The target is the biotin carboxyl carrier protein of acetyl-CoA carboxylase from Actinomycetes, possibly just one domain of it: MNGAGGDITDADVAIVTAPIVGTFYHAPEPGAEPFVAVGNVIDAGATIGIIEAMKLLNPVTADIGGTVARICVGNGEAVEFDQVLVEIAP

The starting binder is a nanobody, numbered sequentially along its chain: QVQLQESGGGLEQAGDSLRLSCAASGLTVSNYYMGWFRQAPGKEREFVAYIRSGDSRTYYTNSVKGRFTISRDNAKNTVYLQMNSLKPEDTAVYYCARLSSKRASTDEAKYGYWGQGTQVTVSS

Backbone model:
């Protein structure tokens, strides 16, 4: 994990963060297909999830396209401002 | 209000070990990329390590690989830097910081919240 020659070297990961506090959902509604999954190739501007705040649904978009590397927050989980939601390998 | 408080610094001899702690309030450390930086006398502050959000991967500057380990304890909302096999060139003020960029980065300008620092001094 760390040590000579064995580290993780993917330093230029793009990060999608929470623009507001609320509840994060992976899909537009219960039972629907998620907006993205690990391994998907997405374009800049793609919706990666929604945040429900004060009964309003706010789309969250990626600023940079690439391959979805990790979805960092579970469906229906509360998120803090600026919390890391999705990692993208450009 | 976000606060990061480093502790655990001190005077050590070469070859010793030391663990630094960074206790956070006003944010949940596992939700962000968290990093350690250091500033040696007469030098610019330099990146040491970061840990990704969640139960994620770590990244280290070359001079500390294999000797230092960044980790966190979510229950204590605390980030650690375990420093083994200390060398005199590790002498510095060590700072904990939170990434505030939409890119993983080793550039201090991309970190928006900083602790006050803790002094580590390693003698020969």

Every structure and binding effect described here is computed, not measured.

What does p.Arg103Ile do in the binder's CDR3, where the arginine packs against Ala14 in a target strand?

Prediction: It destabilizes the complex, so the starting design remains the incumbent. Isoleucine only grazes target Val13, Ile15 and Ile64. Its short, branched side chain may be unable to lie along Ala14 as arginine does.

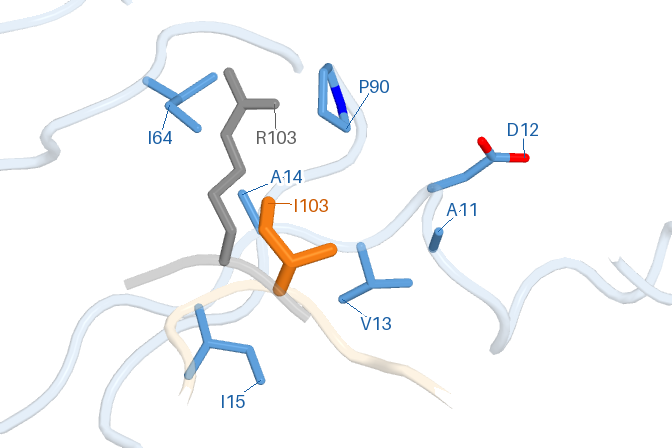
p.Arg103Ile (old side chain gray, new orange) near target Val13, Ala14, Ile15 and Ile64 (blue). Each close-up shows one of several predicted models, with close polar atoms joined by dashes; the discussion ignores those that don't recur across predictions.

Asn31 in CDR1 hydrogen-bonds to target Glu80 and Gln83 and pairs its backbone with target Val84. How does p.Asn31Leu fare?

Prediction: This replacement is expected to destabilize the complex. Leucine keeps the backbone pairing and rests against Glu80 and Gln83, but its side chain cannot hydrogen-bond to them, which probably explains the cost.

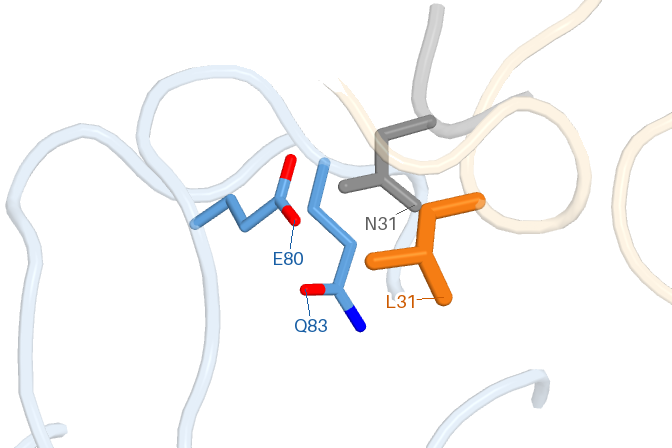
p.Asn31Leu beside target Glu80 and Gln83.

Ser53 in CDR2 bonds to target Arg70 through both backbone and hydroxyl, and packs against target Val84. What follows from p.Ser53Ala?

Prediction: Stability is essentially unchanged, and the incumbent stays. Alanine retains the backbone bond and the packing, suggesting that the hydroxyl adds little.

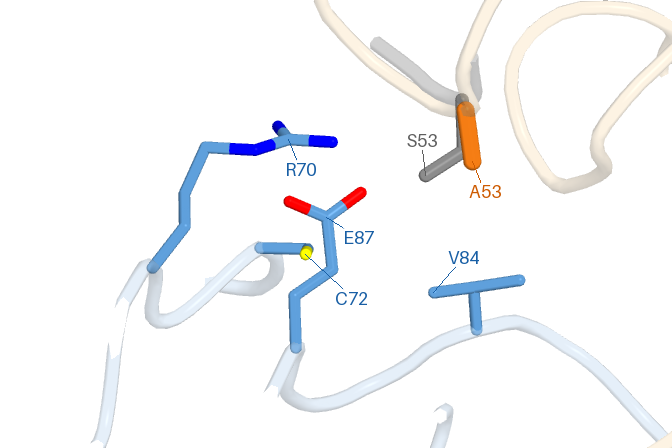
p.Ser53Ala among target Arg70, Val84 and Glu87.

Tyr32 in CDR1 hydrogen-bonds to target Glu80 and the Phe81 backbone while lying against Asp82 and Gln83; Gly54 in CDR2 just brushes target Arg70. What happens with p.Tyr32Trp and p.Gly54Ala?

Prediction: The pair strongly destabilizes the complex. Trp32 keeps the packing but neither hydrogen bond, and binder Thr28 loses its bonds to target Glu80. Ala54 reaches target Cys72. The disrupted polar network is the likelier cause, though neither replacement is tested alone.

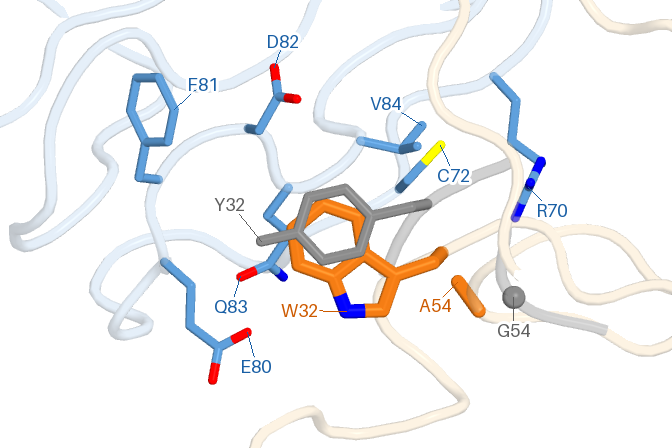
p.Tyr32Trp and p.Gly54Ala with target Arg70, Cys72 and Glu80 through Val84.

What of p.Asn31Ser, p.Tyr32Asn, p.Tyr50Trp and p.Arg52Lys together? Asn31 and Tyr32 hold the target's Glu80 region; in CDR2, Tyr50 grazes target Asp10 and Arg52 forms salt bridges with target Asp10 and Glu87.

Prediction: The variant is computed to destabilize the complex greatly. Ser31 lacks the hydrogen bond to target Gln83, Asn32 trades the tyrosine's bonds for one to the target Asp82 backbone, and binder Arg98 loses its salt bridge to Asp82. Trp50 packs against Asp10, while Lys52 keeps both bridges but nears the target's positive Arg70. The shortened CDR1 side chains may account for much of the loss.

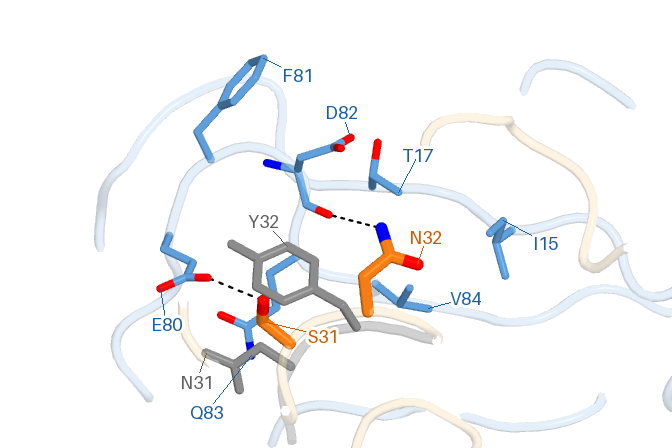
p.Asn31Ser and p.Tyr32Asn facing target Glu80 through Val84.

How does the binder respond to p.Tyr32Pro, p.Ser53Tyr, p.Ser56Gly and p.Arg57Lys? Tyr32 and Ser53 bond to target Glu80 and Arg70 respectively, Ser56 has no lasting contact, and Arg57 lies near the like-charged Arg70.

Prediction: The complex is severely destabilized, and no reliable binding arrangement emerges. Proline cannot supply the tyrosine's bonds, and a ring at 53 may crowd the interface, but the effects cannot be separated.

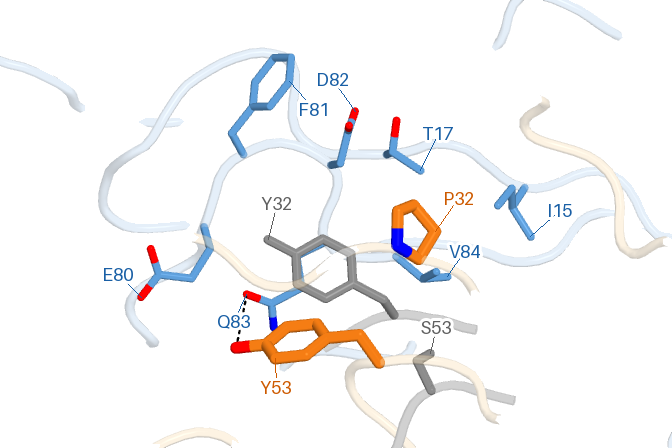
p.Tyr32Pro and p.Ser53Tyr, with target Glu80 through Val84 drawn.

What does p.Ser53Asp bring, in place of the serine that contacts target Arg70 and Val84?

Prediction: It strongly destabilizes the complex. Aspartate forms a salt bridge with Arg70 but also sits close to target Glu87. Since alanine is tolerated, repulsion and the cost of burying a charge are likelier causes than the missing hydroxyl.

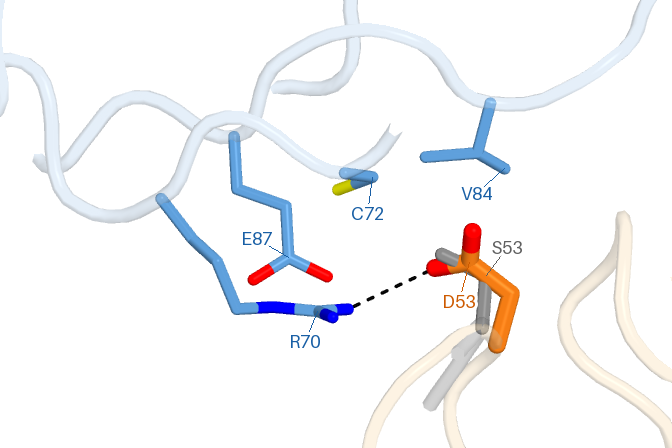
p.Ser53Asp near target Arg70, Val84 and Glu87.

Tyr32 bonds to the target's Glu80 loop, Thr58 grazes target Ile8, Lys102 pairs its backbone with target Ile15, and Arg103 rests on target Ala14. What comes of p.Tyr32Arg, p.Thr58Tyr, p.Lys102Arg and p.Arg103Tyr?

Prediction: A large destabilization of the complex results, with the binder's placement too uncertain to assign contacts. Altering CDR1 and CDR3 at once may loosen both grips, but no single replacement can be blamed.

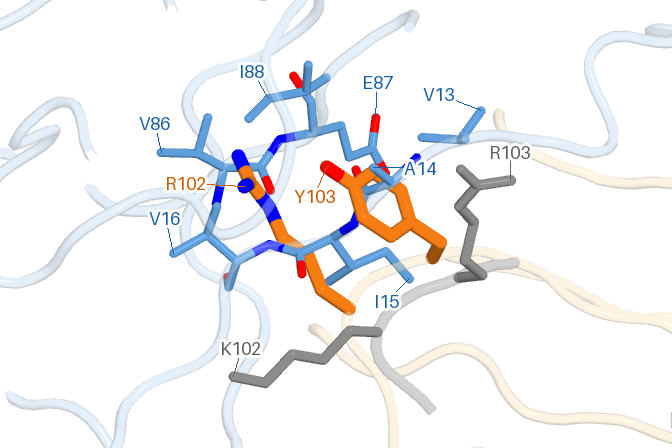
p.Arg103Tyr and p.Lys102Arg, laid onto the incumbent's pose, beside target Val13, Ala14 and Ile15.

Tyr33 in CDR1 packs against target Ile15 and Val84 and hydrogen-bonds to target Glu87. How does p.Tyr33Leu compare?

Prediction: Leucine is expected to destabilize the complex greatly. It makes only glancing contact with Ile15 and Val84 and cannot bond to Glu87. The site seems to need the tyrosine's reach and polar tip.

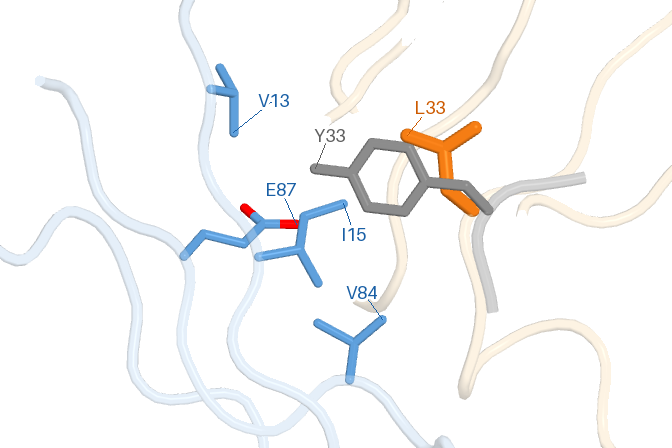
p.Tyr33Leu with target Ile15, Val84 and Glu87.

What is the effect of p.Gly54Asp, p.Ser56Gly, p.Ala104Pro and p.Lys110Asn? Gly54 brushes target Arg70, Ala104 in CDR3 pairs its backbone with target Val13, and the other two make no persistent contact.

Prediction: Stability stays about level and the incumbent is kept, although the binder shifts. Asp54 forms a salt bridge with Arg70 and touches target Cys72. Pro104, lacking an amide hydrogen, gives up the backbone bond but packs against target Val13 and Ile15. Gains and losses may cancel.

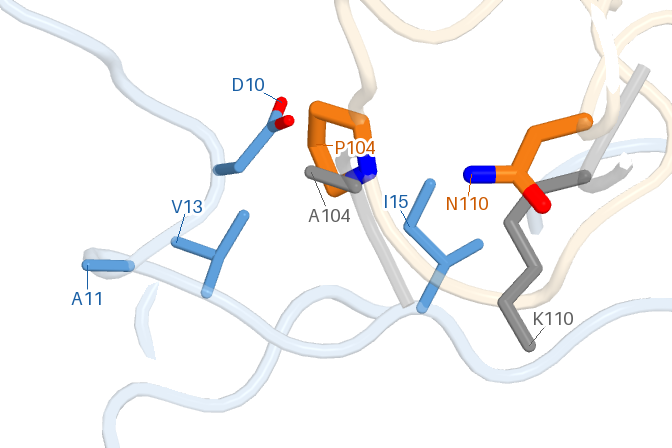
p.Ala104Pro and p.Lys110Asn, with target Asp10, Val13 and Ile15 drawn.

Asp55 in CDR2 has no regular target partner, and Ala104 holds target Val13 through its backbone. What do p.Asp55Ser and p.Ala104Val do?

Prediction: They stabilize the complex, and this variant becomes the incumbent. Val104 preserves the backbone bond and adds packing against target Asp10, Val13 and Ile15, while Ser55 merely skims target Arg70. Better coverage of a hydrophobic patch is plausible, though removing a negative charge near this acidic target may also help.

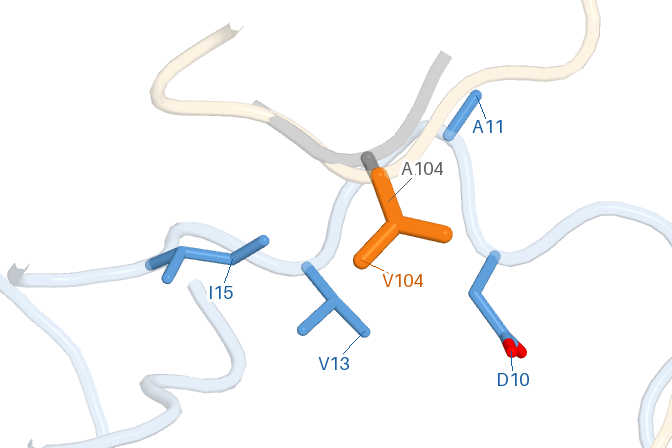
p.Ala104Val against target Asp10, Val13 and Ile15.

What about p.Tyr111Trp, at a CDR3 position with no sustained target contact?

Prediction: The replacement is computed to stabilize the complex and joins the incumbent. Tryptophan makes no sustained contact either, so the interface does not explain the gain; it might support the loop's shape.

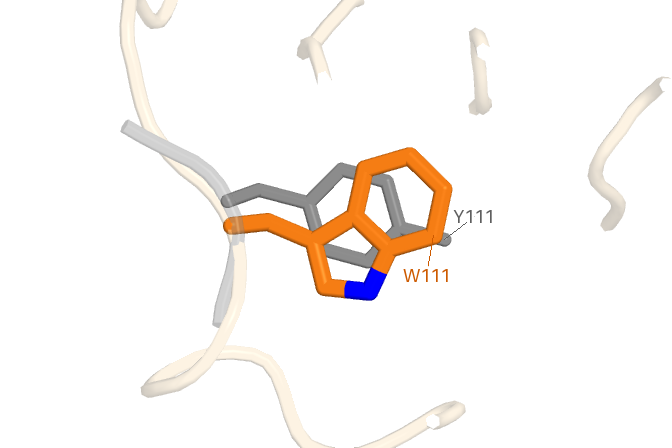
p.Tyr111Trp, with no target residue close enough to draw.

How does p.Ser53Ala behave in this incumbent, where the serine still contacts target Arg70 and Val84?

Prediction: It neither stabilizes nor destabilizes the complex appreciably and is not adopted. The backbone bond and packing survive, so the hydroxyl again appears dispensable.

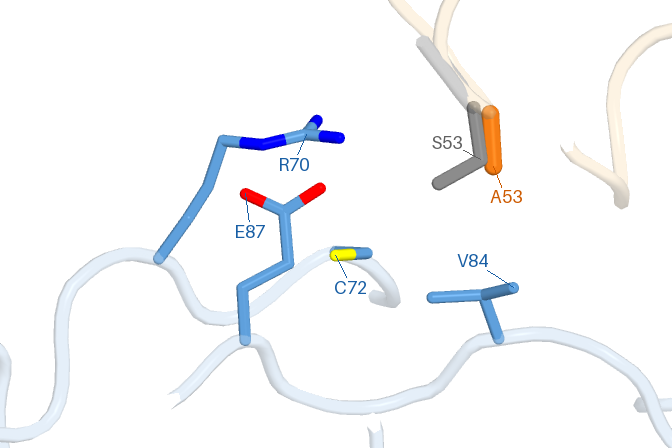
p.Ser53Ala beside target Arg70 and Val84.

And p.Ser53Ala combined with p.Ser30Asn, p.Gly54Ala and p.Arg57Ser? Ser53 bonds to target Arg70, Ser30 has no steady partner, Gly54 brushes Arg70, and Arg57 grazes target Ala4, Gly5 and Gly6.

Prediction: The combination stabilizes the complex, and all four replacements enter the incumbent. The backbones of Ala53 and Ala54 both bond to Arg70, while Asn30 and Ser57 stay clear of the target. Alanine at 54 may steady the turn. Because p.Ser53Ala alone is neutral, the gain probably involves the other replacements.

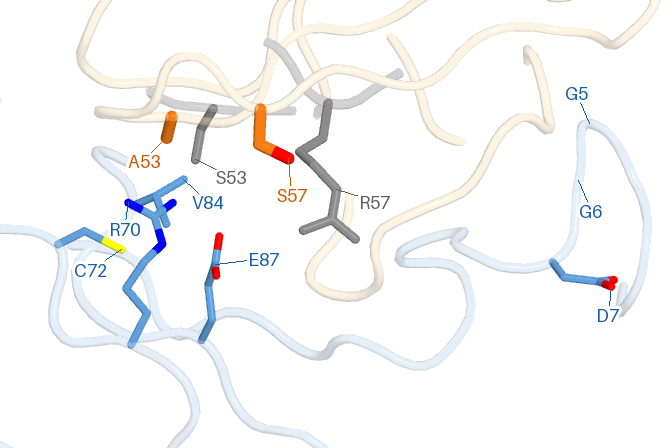
p.Ser53Ala and p.Arg57Ser with target Gly5, Gly6, Arg70 and Val84.

Ser56 in CDR2 makes no lasting target contact. What does p.Ser56Asp change?

Prediction: The complex is about as stable as before, so the incumbent stands. Aspartate also finds no partner, which probably leaves its charge in solvent.

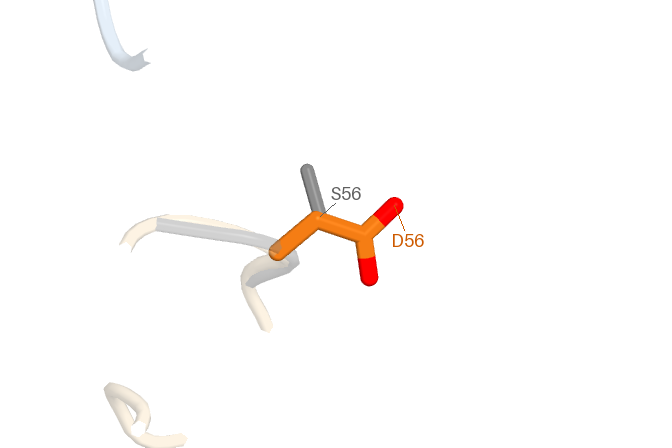
p.Ser56Asp, with no target residue near enough to show.

What happens with p.Tyr50Ser, p.Arg52Trp, p.Tyr59Leu and p.Arg103Leu? Tyr50 grazes target Thr9, Tyr59 packs against it, Arg52 forms a salt bridge with target Glu87, and Arg103 lies against target Ala14 and Ile64.

Prediction: The variant strongly destabilizes the complex. Trp52 touches Glu87 without the charge pairing, Ser50 and Leu59 let go of Thr9, and binder Ala54 loses its bond to target Arg70. Leu103 keeps the arginine's packing, so the damage more likely lies in CDR2.

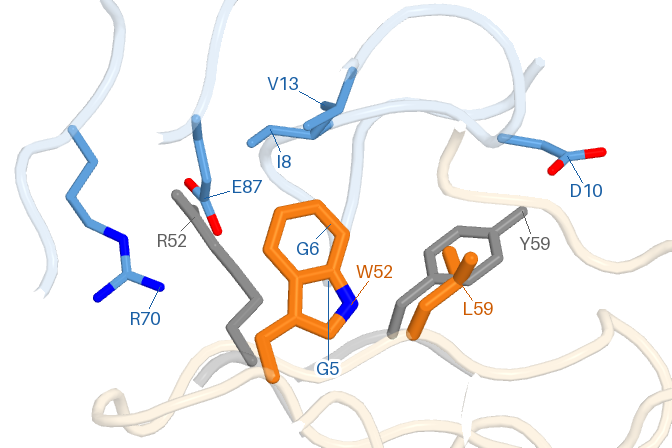
p.Arg52Trp and p.Tyr59Leu with target Ile8, Asp10, Arg70 and Glu87.

Tyr32 bonds to target Glu80 and the Phe81 backbone, and Tyr50 skims target Thr9. How do p.Tyr32Asn and p.Tyr50Arg fare?

Prediction: Together they destabilize the complex and are not kept. Asn32 contacts the target's Asp82 backbone and Val84 instead, and binder Thr28 loses its backbone bond to Glu80. Arg50 still only skims Thr9, which binder Tyr59 releases. The weakened CDR1 network is a likely contributor.

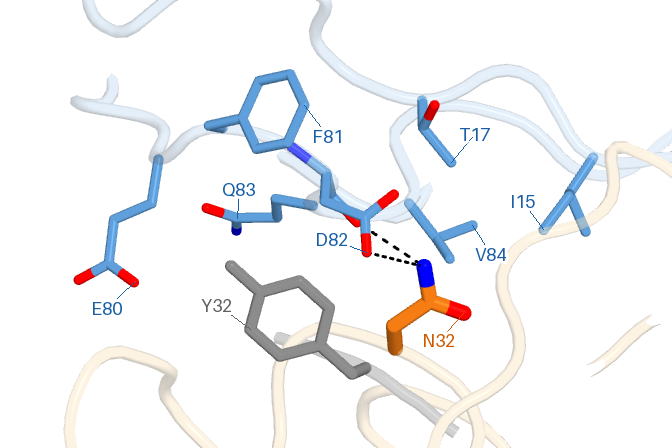
p.Tyr32Asn facing target Glu80 through Val84.

The best design carries p.Ser30Asn, p.Ser53Ala, p.Gly54Ala, p.Asp55Ser, p.Arg57Ser, p.Ala104Val and p.Tyr111Trp. Its modelled interface is confident, and it is predicted to form a far more stable complex than the starting design: QVQLQESGGGLEQAGDSLRLSCAASGLTVNNYYMGWFRQAPGKEREFVAYIRAASSSTYYTNSVKGRFTISRDNAKNTVYLQMNSLKPEDTAVYYCARLSSKRVSTDEAKWGYWGQGTQVTVSS

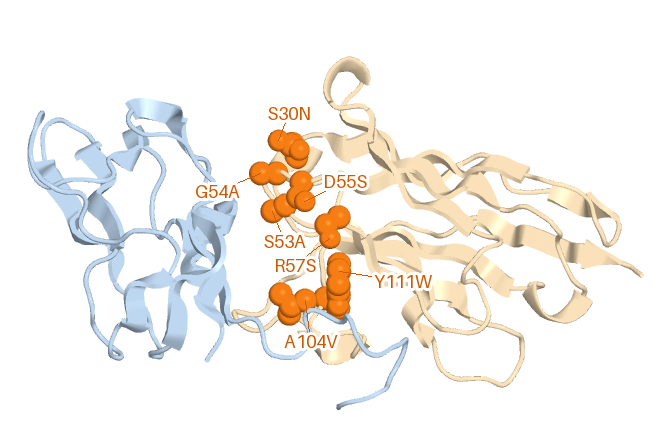
The final complex, with the target pale blue, the binder pale orange and the replaced side chains as orange spheres.

What, then, does this target want from a binder?

The predictions favor a polar CDR1: Thr28, Asn31 and Tyr32 bonding to the target's Glu80 to Val84 stretch, and Tyr33 reaching target Glu87. Leucine at 31 or 33 is unfavorable, as is every variant replacing Tyr32, although that residue is never changed alone. The best design also keeps Arg52 and Arg98 paired with target Glu87 and Asp82, and Tyr59 against target Thr9.

Opposite target Arg70, the predictions favor small, uncharged residues at 53 and 54 that offer their backbones. Aspartate at 53 is best avoided, despite its salt bridge.

In CDR3, they favor backbone pairing from 102 and 104 to target Ile15 and Val13, with valine adding hydrophobic contact at 104, arginine rather than isoleucine at 103, and tryptophan at 111 for reasons the contacts leave open.